How does a small helical protein hold on to a surface that mixes exposed aromatic rings with charged side chains? It has to cover the greasy patches without leaving the charges beside them stripped of water and unpaired. That is the problem posed by this target, a bacterial DNA-binding protein of the MmcQ/YjbR family.

Target sequence: MSRKGEQVMEQLLAAALKYPGAHEDHPWGETVVKVKGKIFLFLSLLGRSDGGAFFGCSMKLPHSRGSALMLLPFVHPMAYGLGKSGWVSARFKKGDVPPLPLLLQWLDESYRAVAPKKLVATLSPGARSASTSSRRRPR

Starting minibinder, 87 residues: MTPEERLRRFLSRLSPETQRRLARVAQGDHPDDEDFLLLFMAKLSSEEKLELAELLERNFPSAGEARRAIQRYFEELRREGKVEAAR

The site includes the target's aromatic Trp28, Phe42, Tyr80 and Trp87, alongside its charged Glu30, Lys38 and Lys60. The binder lays helix 3 across it, flanked by helices 2, 4 and 5. Every structure and outcome here is computed, with no laboratory measurement behind it. Each round mutates the binder and compares it with the reference, the best design up to that point.

## Round 1: position 53

What happens with tyrosine in place of Ala53, in helix 4?

Result: The design ranks lower. Ala53 rests against the target's Ala79, whereas the tyrosine version cannot be placed reliably. A large ring probably overfills a space suited to a methyl group.

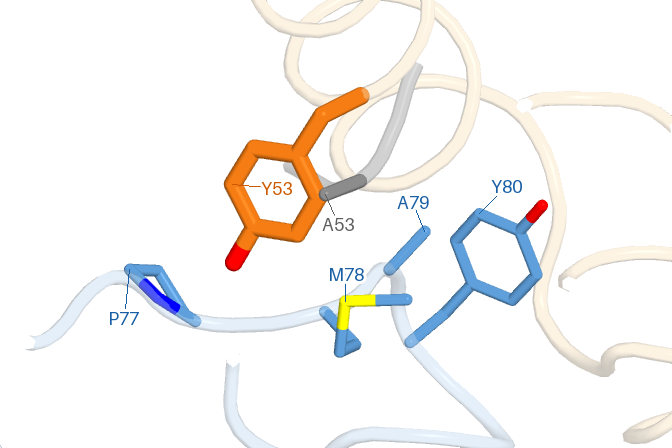
Tyrosine in place of Ala53 near target Pro77, Met78, Ala79 and Tyr80, with the old side chain gray, the new one orange and target residues blue. Here and below, any dashes link polar atoms that lie close in one sampled model; the text follows the consensus of the predictions, so the two can differ.

## Round 2: positions 60 and 62

How about serine in place of Phe60 and glutamine in place of Ser62, both in a loop?

Result: Predicted affinity holds about level. Both original residues only graze the target's Tyr80. Ser60 hydrogen-bonds to the target backbone at Tyr80 and Gly81, and through its own backbone to target Lys84, while Gln62 stays peripheral. Such exposed bonds may merely replace bonds to water. The reference stands.

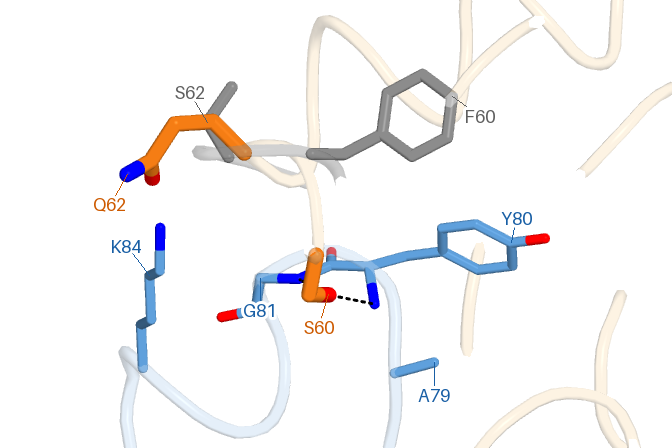
Serine in place of Phe60 and glutamine in place of Ser62 near target Tyr80, Gly81 and Lys84, with the old binder laid onto the new pose.

## Round 3: positions 21 and 24

What do lysine in place of Arg21 and glutamate in place of Arg24 do in helix 2?

Result: Predicted affinity rises, and both mutations enter the reference. Position 21 has no lasting target contact in either form, and Glu24 lies against target Trp28 as arginine did. Farther off, binder Ser46 gains a hydrogen bond to target Asp50. Less positive charge might suit this rather basic target, but neither mutation can be credited alone.

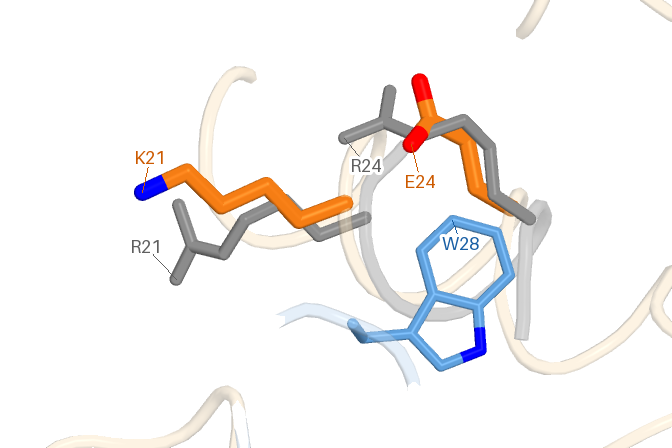
Glutamate in place of Arg24 and lysine in place of Arg21, with target Trp28.

## Round 4: positions 42 and 50

What follows from glycine in place of Ala42, in helix 3, and methionine in place of Leu50, in helix 4?

Result: The pair ranks far lower. In the reference, Ala42 meets target Glu30 and Phe42, and Leu50 meets target His76 and Arg91; the mutant has no dependable placement. Glycine removes a methyl group and tends to loosen helices, though methionine may share the blame.

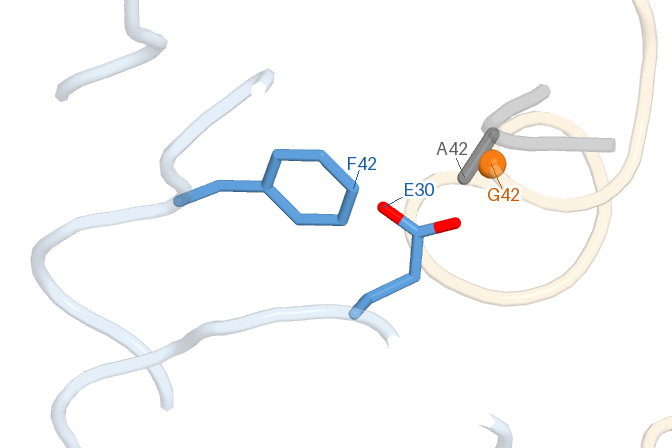
Glycine in place of Ala42, with target Glu30 and Phe42.

## Round 5: position 42

And histidine in place of Ala42, on its own?

Result: Predicted affinity falls. Histidine keeps alanine's contacts with target Glu30 and Phe42 and also reaches target Met78. Touching more is not necessarily fitting better: a bulky, polar ring may be awkward to bury here. Alanine stays.

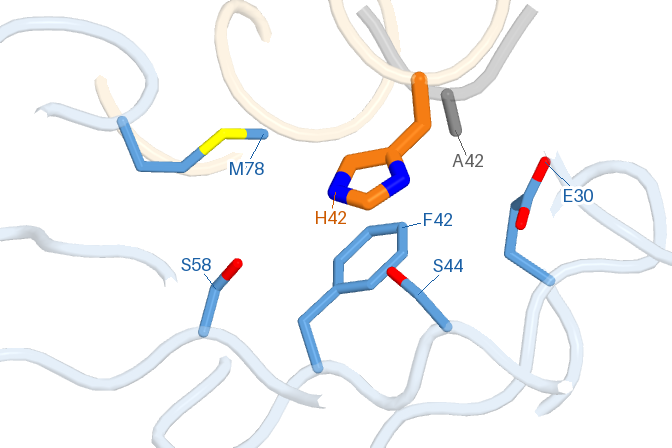
Histidine in place of Ala42 among target Glu30, Phe42, Ser44, Ser58 and Met78.

## Round 6: position 63

What does leucine in place of Ala63 do in helix 5?

Result: This design ranks higher and becomes the reference. Alanine touches target Tyr80, and leucine extends to Gly81 as well, plausibly covering more surface with its longer nonpolar chain. Meanwhile binder Leu39 gains contact with target Trp28, Glu30 and Phe42, and binder Lys43 stops leaning on Trp28, so some benefit may come from the interface resettling.

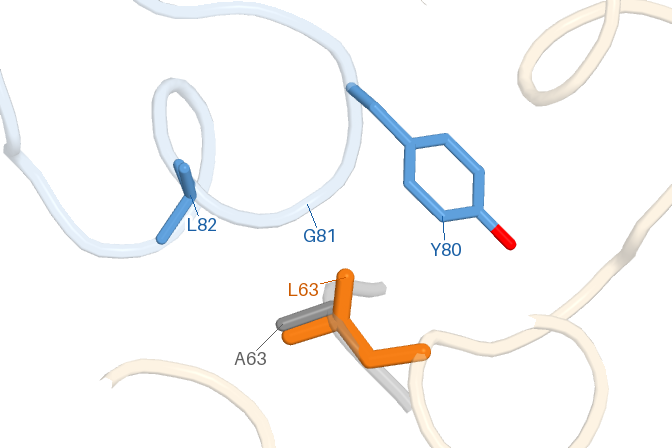
Leucine in place of Ala63 beside target Tyr80, Gly81 and Leu82.

## Round 7: position 46

What comes of alanine in place of Ser46, in helix 4?

Result: The ranking hardly moves, and serine is kept. Ser46 only brushes target Arg91 in this reference, and alanine brushes Arg91 and Asp50. The hydroxyl appears to contribute little at this stage.

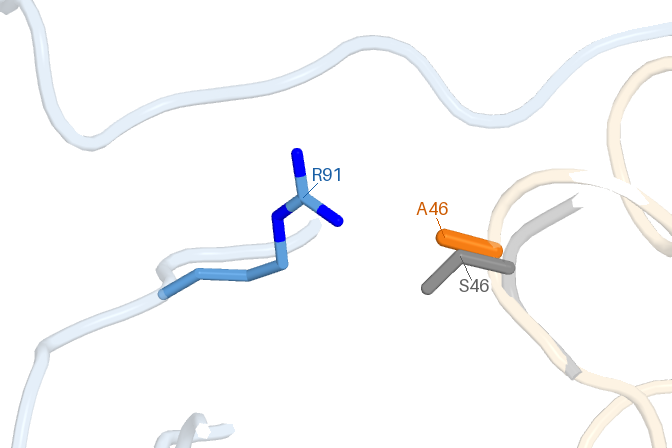
Alanine in place of Ser46, with target Arg91.

## Round 8: positions 38 and 39

How does helix 3 respond to methionine in place of Leu38 and proline in place of Leu39?

Result: Predicted affinity falls steeply. Leu38 nestles among target Ile39, Phe42, Met78, Leu82 and Trp87, while Leu39 covers target Pro27, Trp28, Glu30, Ile39 and Phe42. The mutant sits differently, and neither new residue keeps a stable contact. Proline, which lacks the amide hydrogen a helix needs, is the likelier culprit, but it is not tested alone.

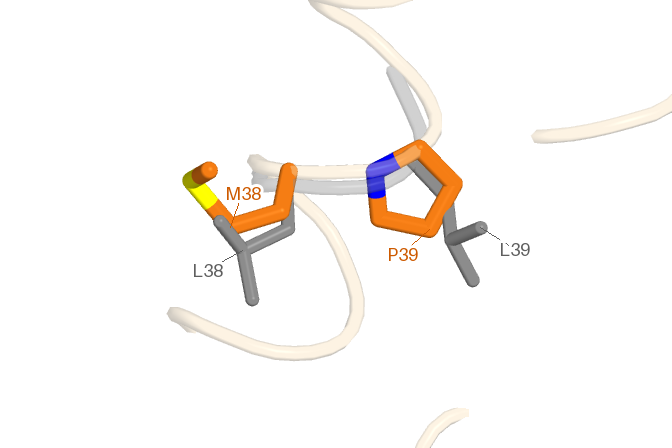
Proline in place of Leu39 and methionine in place of Leu38, with the old binder laid onto the new pose and no target residue near enough to draw.

## Round 9: positions 29 and 60

What about asparagine in place of Asp29 and aspartate in place of Phe60, in separate loops?

Result: Predicted affinity is essentially unchanged, so the reference stays. Position 29 skims target Trp28 either way. Phe60 bonds to target Tyr80 through its backbone; Asp60 lies against Tyr80 and hydrogen-bonds to the backbone there and at Gly81. Binder Ser62 and Leu63 lose their contacts with Tyr80, and Ala53 leaves target Ala79, so gains and losses may cancel.

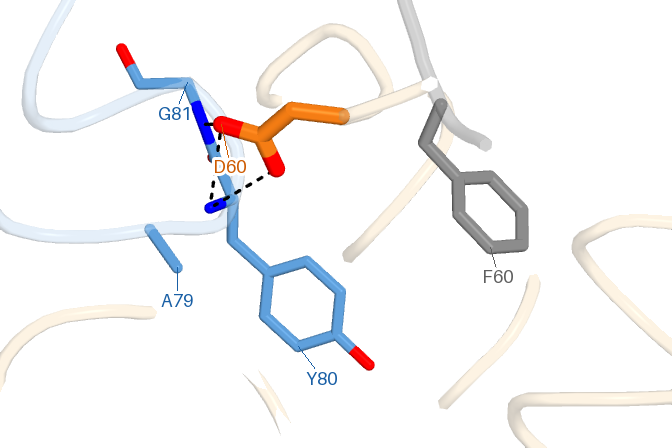
Aspartate in place of Phe60 near target Ala79, Tyr80 and Gly81, with the old binder laid onto the new pose.

## Round 10: position 41

What is the effect of glycine in place of Met41, in helix 3?

Result: The design ranks far lower. Neither residue holds a persistent target contact in this comparison, although Met41 touches target Ala79 in the starting design. Binder Phe60 and Ser62 lose their backbone hydrogen bonds to target Tyr80. Glycine may weaken the helix or leave a gap in the packing that positions this loop.

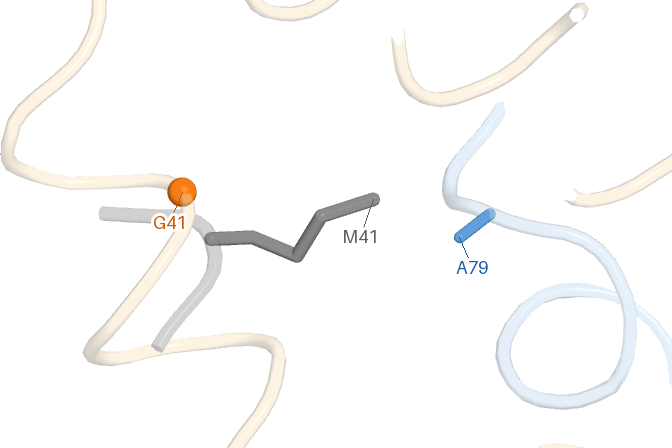
Glycine in place of Met41, with target Ala79.

## Round 11: positions 34 and 57

What happens with valine in place of Glu34, in helix 3, and aspartate in place of Glu57, in helix 4?

Result: Predicted affinity drops a long way, and the binder's position becomes uncertain. Glu34 forms a salt bridge with target Lys60, hydrogen-bonds to Ser85 and Trp87, and lies against Leu82. Valine cannot supply those polar bonds. Glu57 rests on target Tyr80, so shortening it may also cost something.

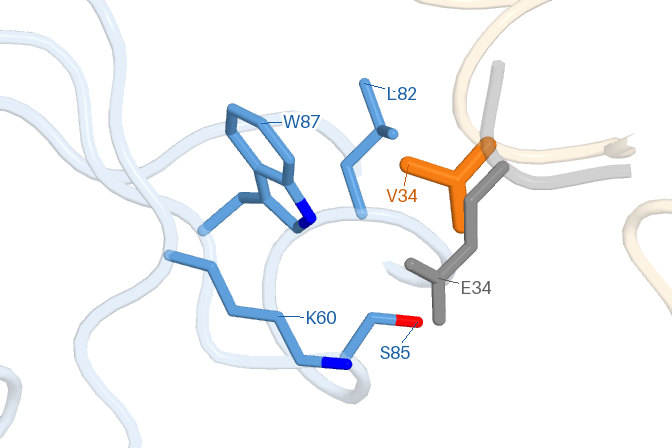
Valine in place of Glu34 among target Lys60, Leu82, Ser85 and Trp87.

## Round 12: positions 24 and 38

How do isoleucine in place of Glu24 and valine in place of Leu38 fare?

Result: They rank far lower, with no trustworthy arrangement of the complex. Glu24 only grazes target Trp28, whereas Leu38 fills the hydrophobic patch around target Phe42 and Trp87. Valine is shorter and less suited to helices, making it the stronger suspect, though the pairing leaves that open.

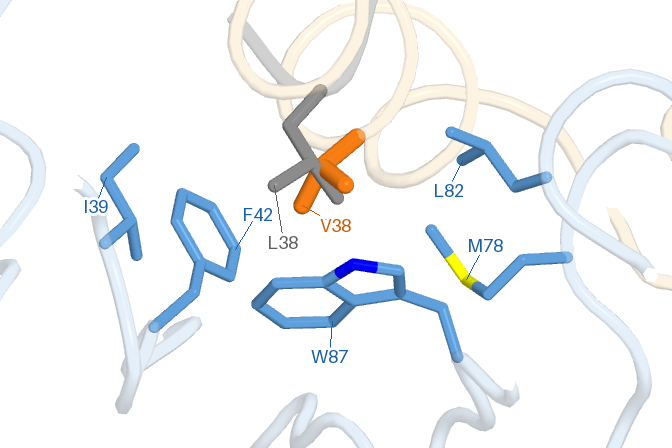
Valine in place of Leu38 among target Ile39, Phe42, Met78, Leu82 and Trp87.

## Round 13: positions 34 and 62

What of isoleucine in place of Glu34 with methionine in place of Ser62?

Result: Predicted affinity falls sharply, and no reliable pose emerges. In the reference, Ser62 bonds to target Tyr80 through its backbone, which methionine could also do in principle. Isoleucine, however, has no carboxylate for target Lys60, Ser85 and Trp87. Together with round 11, this points toward Glu34, without isolating it.

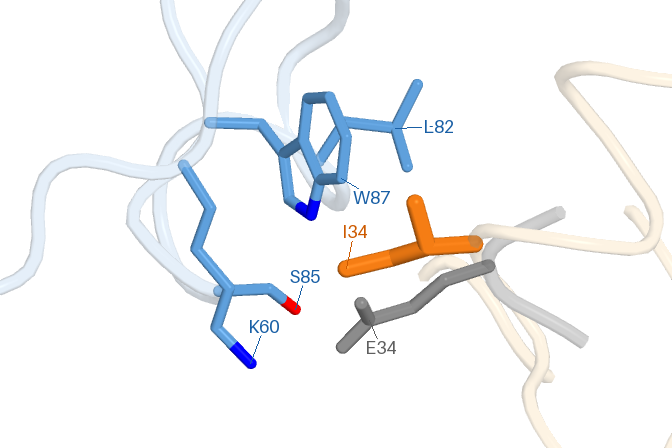
Isoleucine in place of Glu34, with target Lys60, Leu82, Ser85 and Trp87.

## Round 14: positions 24 and 29

What follows from aspartate in place of Glu24 and arginine in place of Asp29?

Result: The pair ranks higher and is carried forward as the reference. Where Glu24 grazes target Trp28, Asp24 hydrogen-bonds to it through the binder's backbone. Arg29, like the aspartate before it, only skims that tryptophan. These contacts alone cannot tell us which mutation matters.

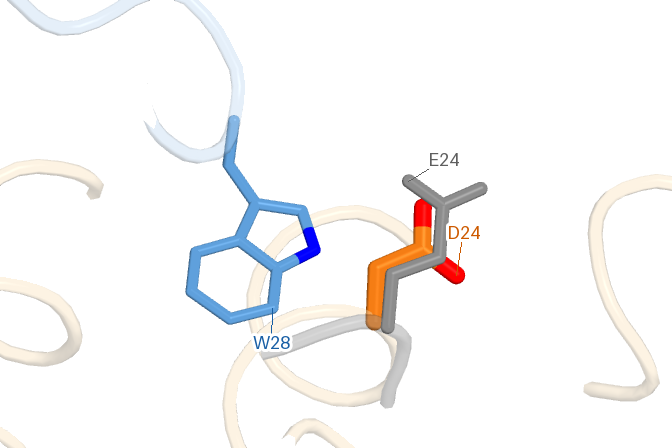
Aspartate in place of Glu24, with target Trp28.

## Round 15: position 24

What if glutamate returns in place of Asp24?

Result: Predicted affinity stays about the same, and Asp24 is retained. The backbone bond to target Trp28 gives way to a glancing contact, at no evident cost. This suggests that Arg29 accounts for most of the previous gain, for reasons its contacts do not reveal.

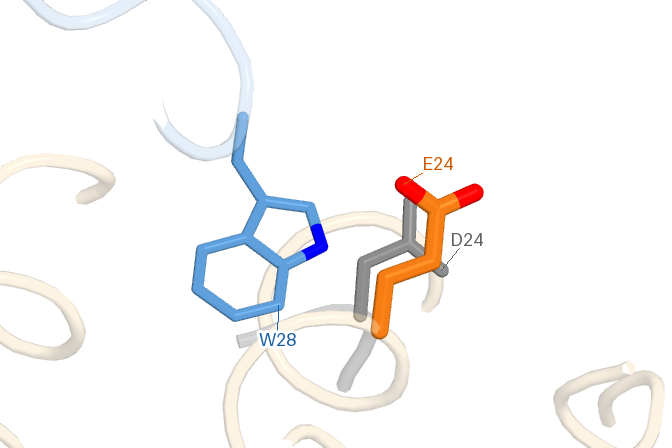
Glutamate in place of Asp24, with target Trp28.

## Round 16: positions 39 and 43

What do phenylalanine in place of Leu39 and leucine in place of Lys43 do in helix 3?

Result: The design ranks far lower. Phe39 keeps leucine's contacts and adds target Val32. Leu43, though, loses lysine's salt bridge with target Glu30 and its hydrogen bond to the Trp28 backbone. Binder Asp35 also lets go of target Ile39, including its backbone hydrogen bond. Lost polar pairing, crowding by the ring, or both could be responsible.

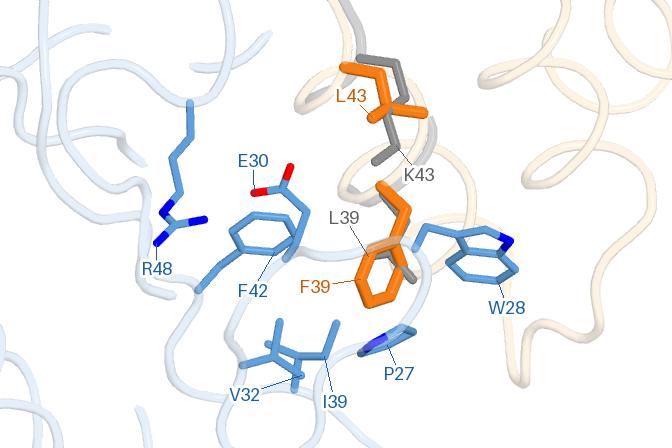
Phenylalanine in place of Leu39 and leucine in place of Lys43 near target Pro27, Trp28, Glu30, Val32, Ile39 and Phe42.

## Round 17: position 71

What comes of glutamate in place of Gln71, in helix 5?

Result: The two designs rank about equally, and glutamine stays. Neither side chain engages the target consistently, which probably explains why the added charge matters so little.

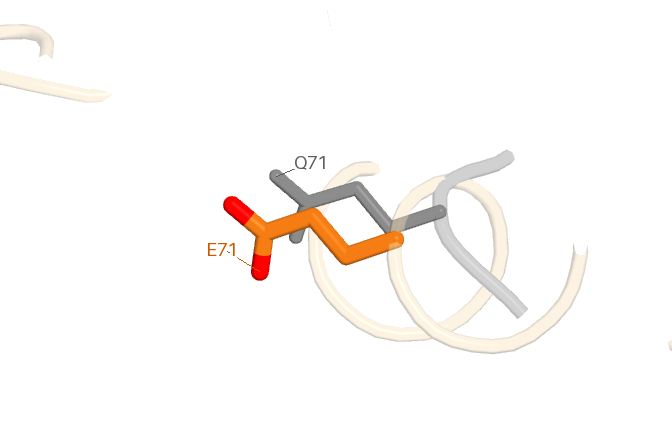
Glutamate in place of Gln71, with no target residue near enough to draw.

## Round 18: positions 25 and 57

How about alanine in place of Val25, in helix 2, and serine in place of Glu57, in helix 4?

Result: Predicted affinity falls heavily, and the complex can no longer be modelled with confidence. Val25 rests on target Trp28 and Glu57 on target Tyr80. Both replacements are smaller, so they may uncover the rings on either flank; their separate effects are unknown.

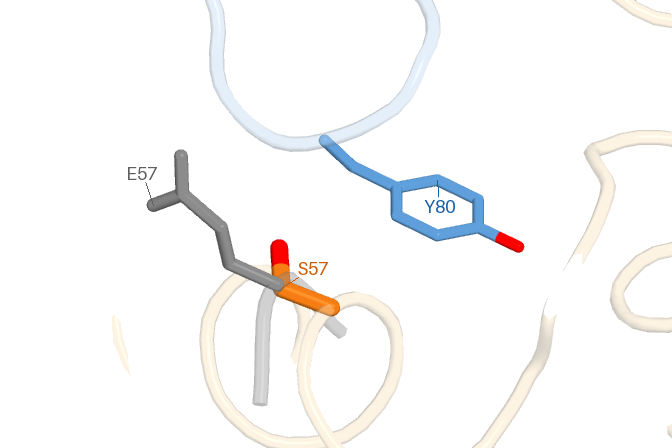
Serine in place of Glu57, with target Tyr80.

## What does this target want?

The best design is the one from round 14. It carries Lys21, Asp24, Arg29 and Leu63, ranks far higher than the start, and has a confidently predicted interface.

Final sequence: MTPEERLRRFLSRLSPETQRKLADVAQGRHPDDEDFLLLFMAKLSSEEKLELAELLERNFPSLGEARRAIQRYFEELRREGKVEAAR

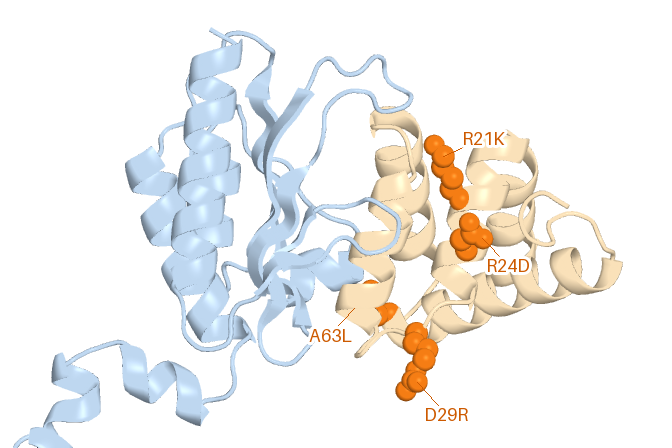
The final complex, with the target pale blue, the binder pale orange and side chains that differ from the start as orange spheres.

The predictions favor an intact helix 3 with a hydrophobic center: binder Leu38 and Leu39 over the target's Ile39, Phe42 and neighboring tryptophans, small Ala42 beside them, and Met41 in support. Around that center they favor matched polar partners, with binder Glu34 facing target Lys60, Ser85 and Trp87, Lys43 facing target Glu30, and Asp35 bonding to the backbone of target Ile39. Much of this evidence comes from paired mutations, so individual shares remain uncertain.

On the flanks, the predictions favor keeping binder Val25 against target Trp28 and Glu57 against target Tyr80, a small residue at 53, leucine at 63 and probably arginine at 29. Binder positions 46, 60 and 71 appear more forgiving. The predictions disfavor glycine or proline in helix 3, bulky rings at 42 or 53, and nonpolar replacements for the salt-bridging residues.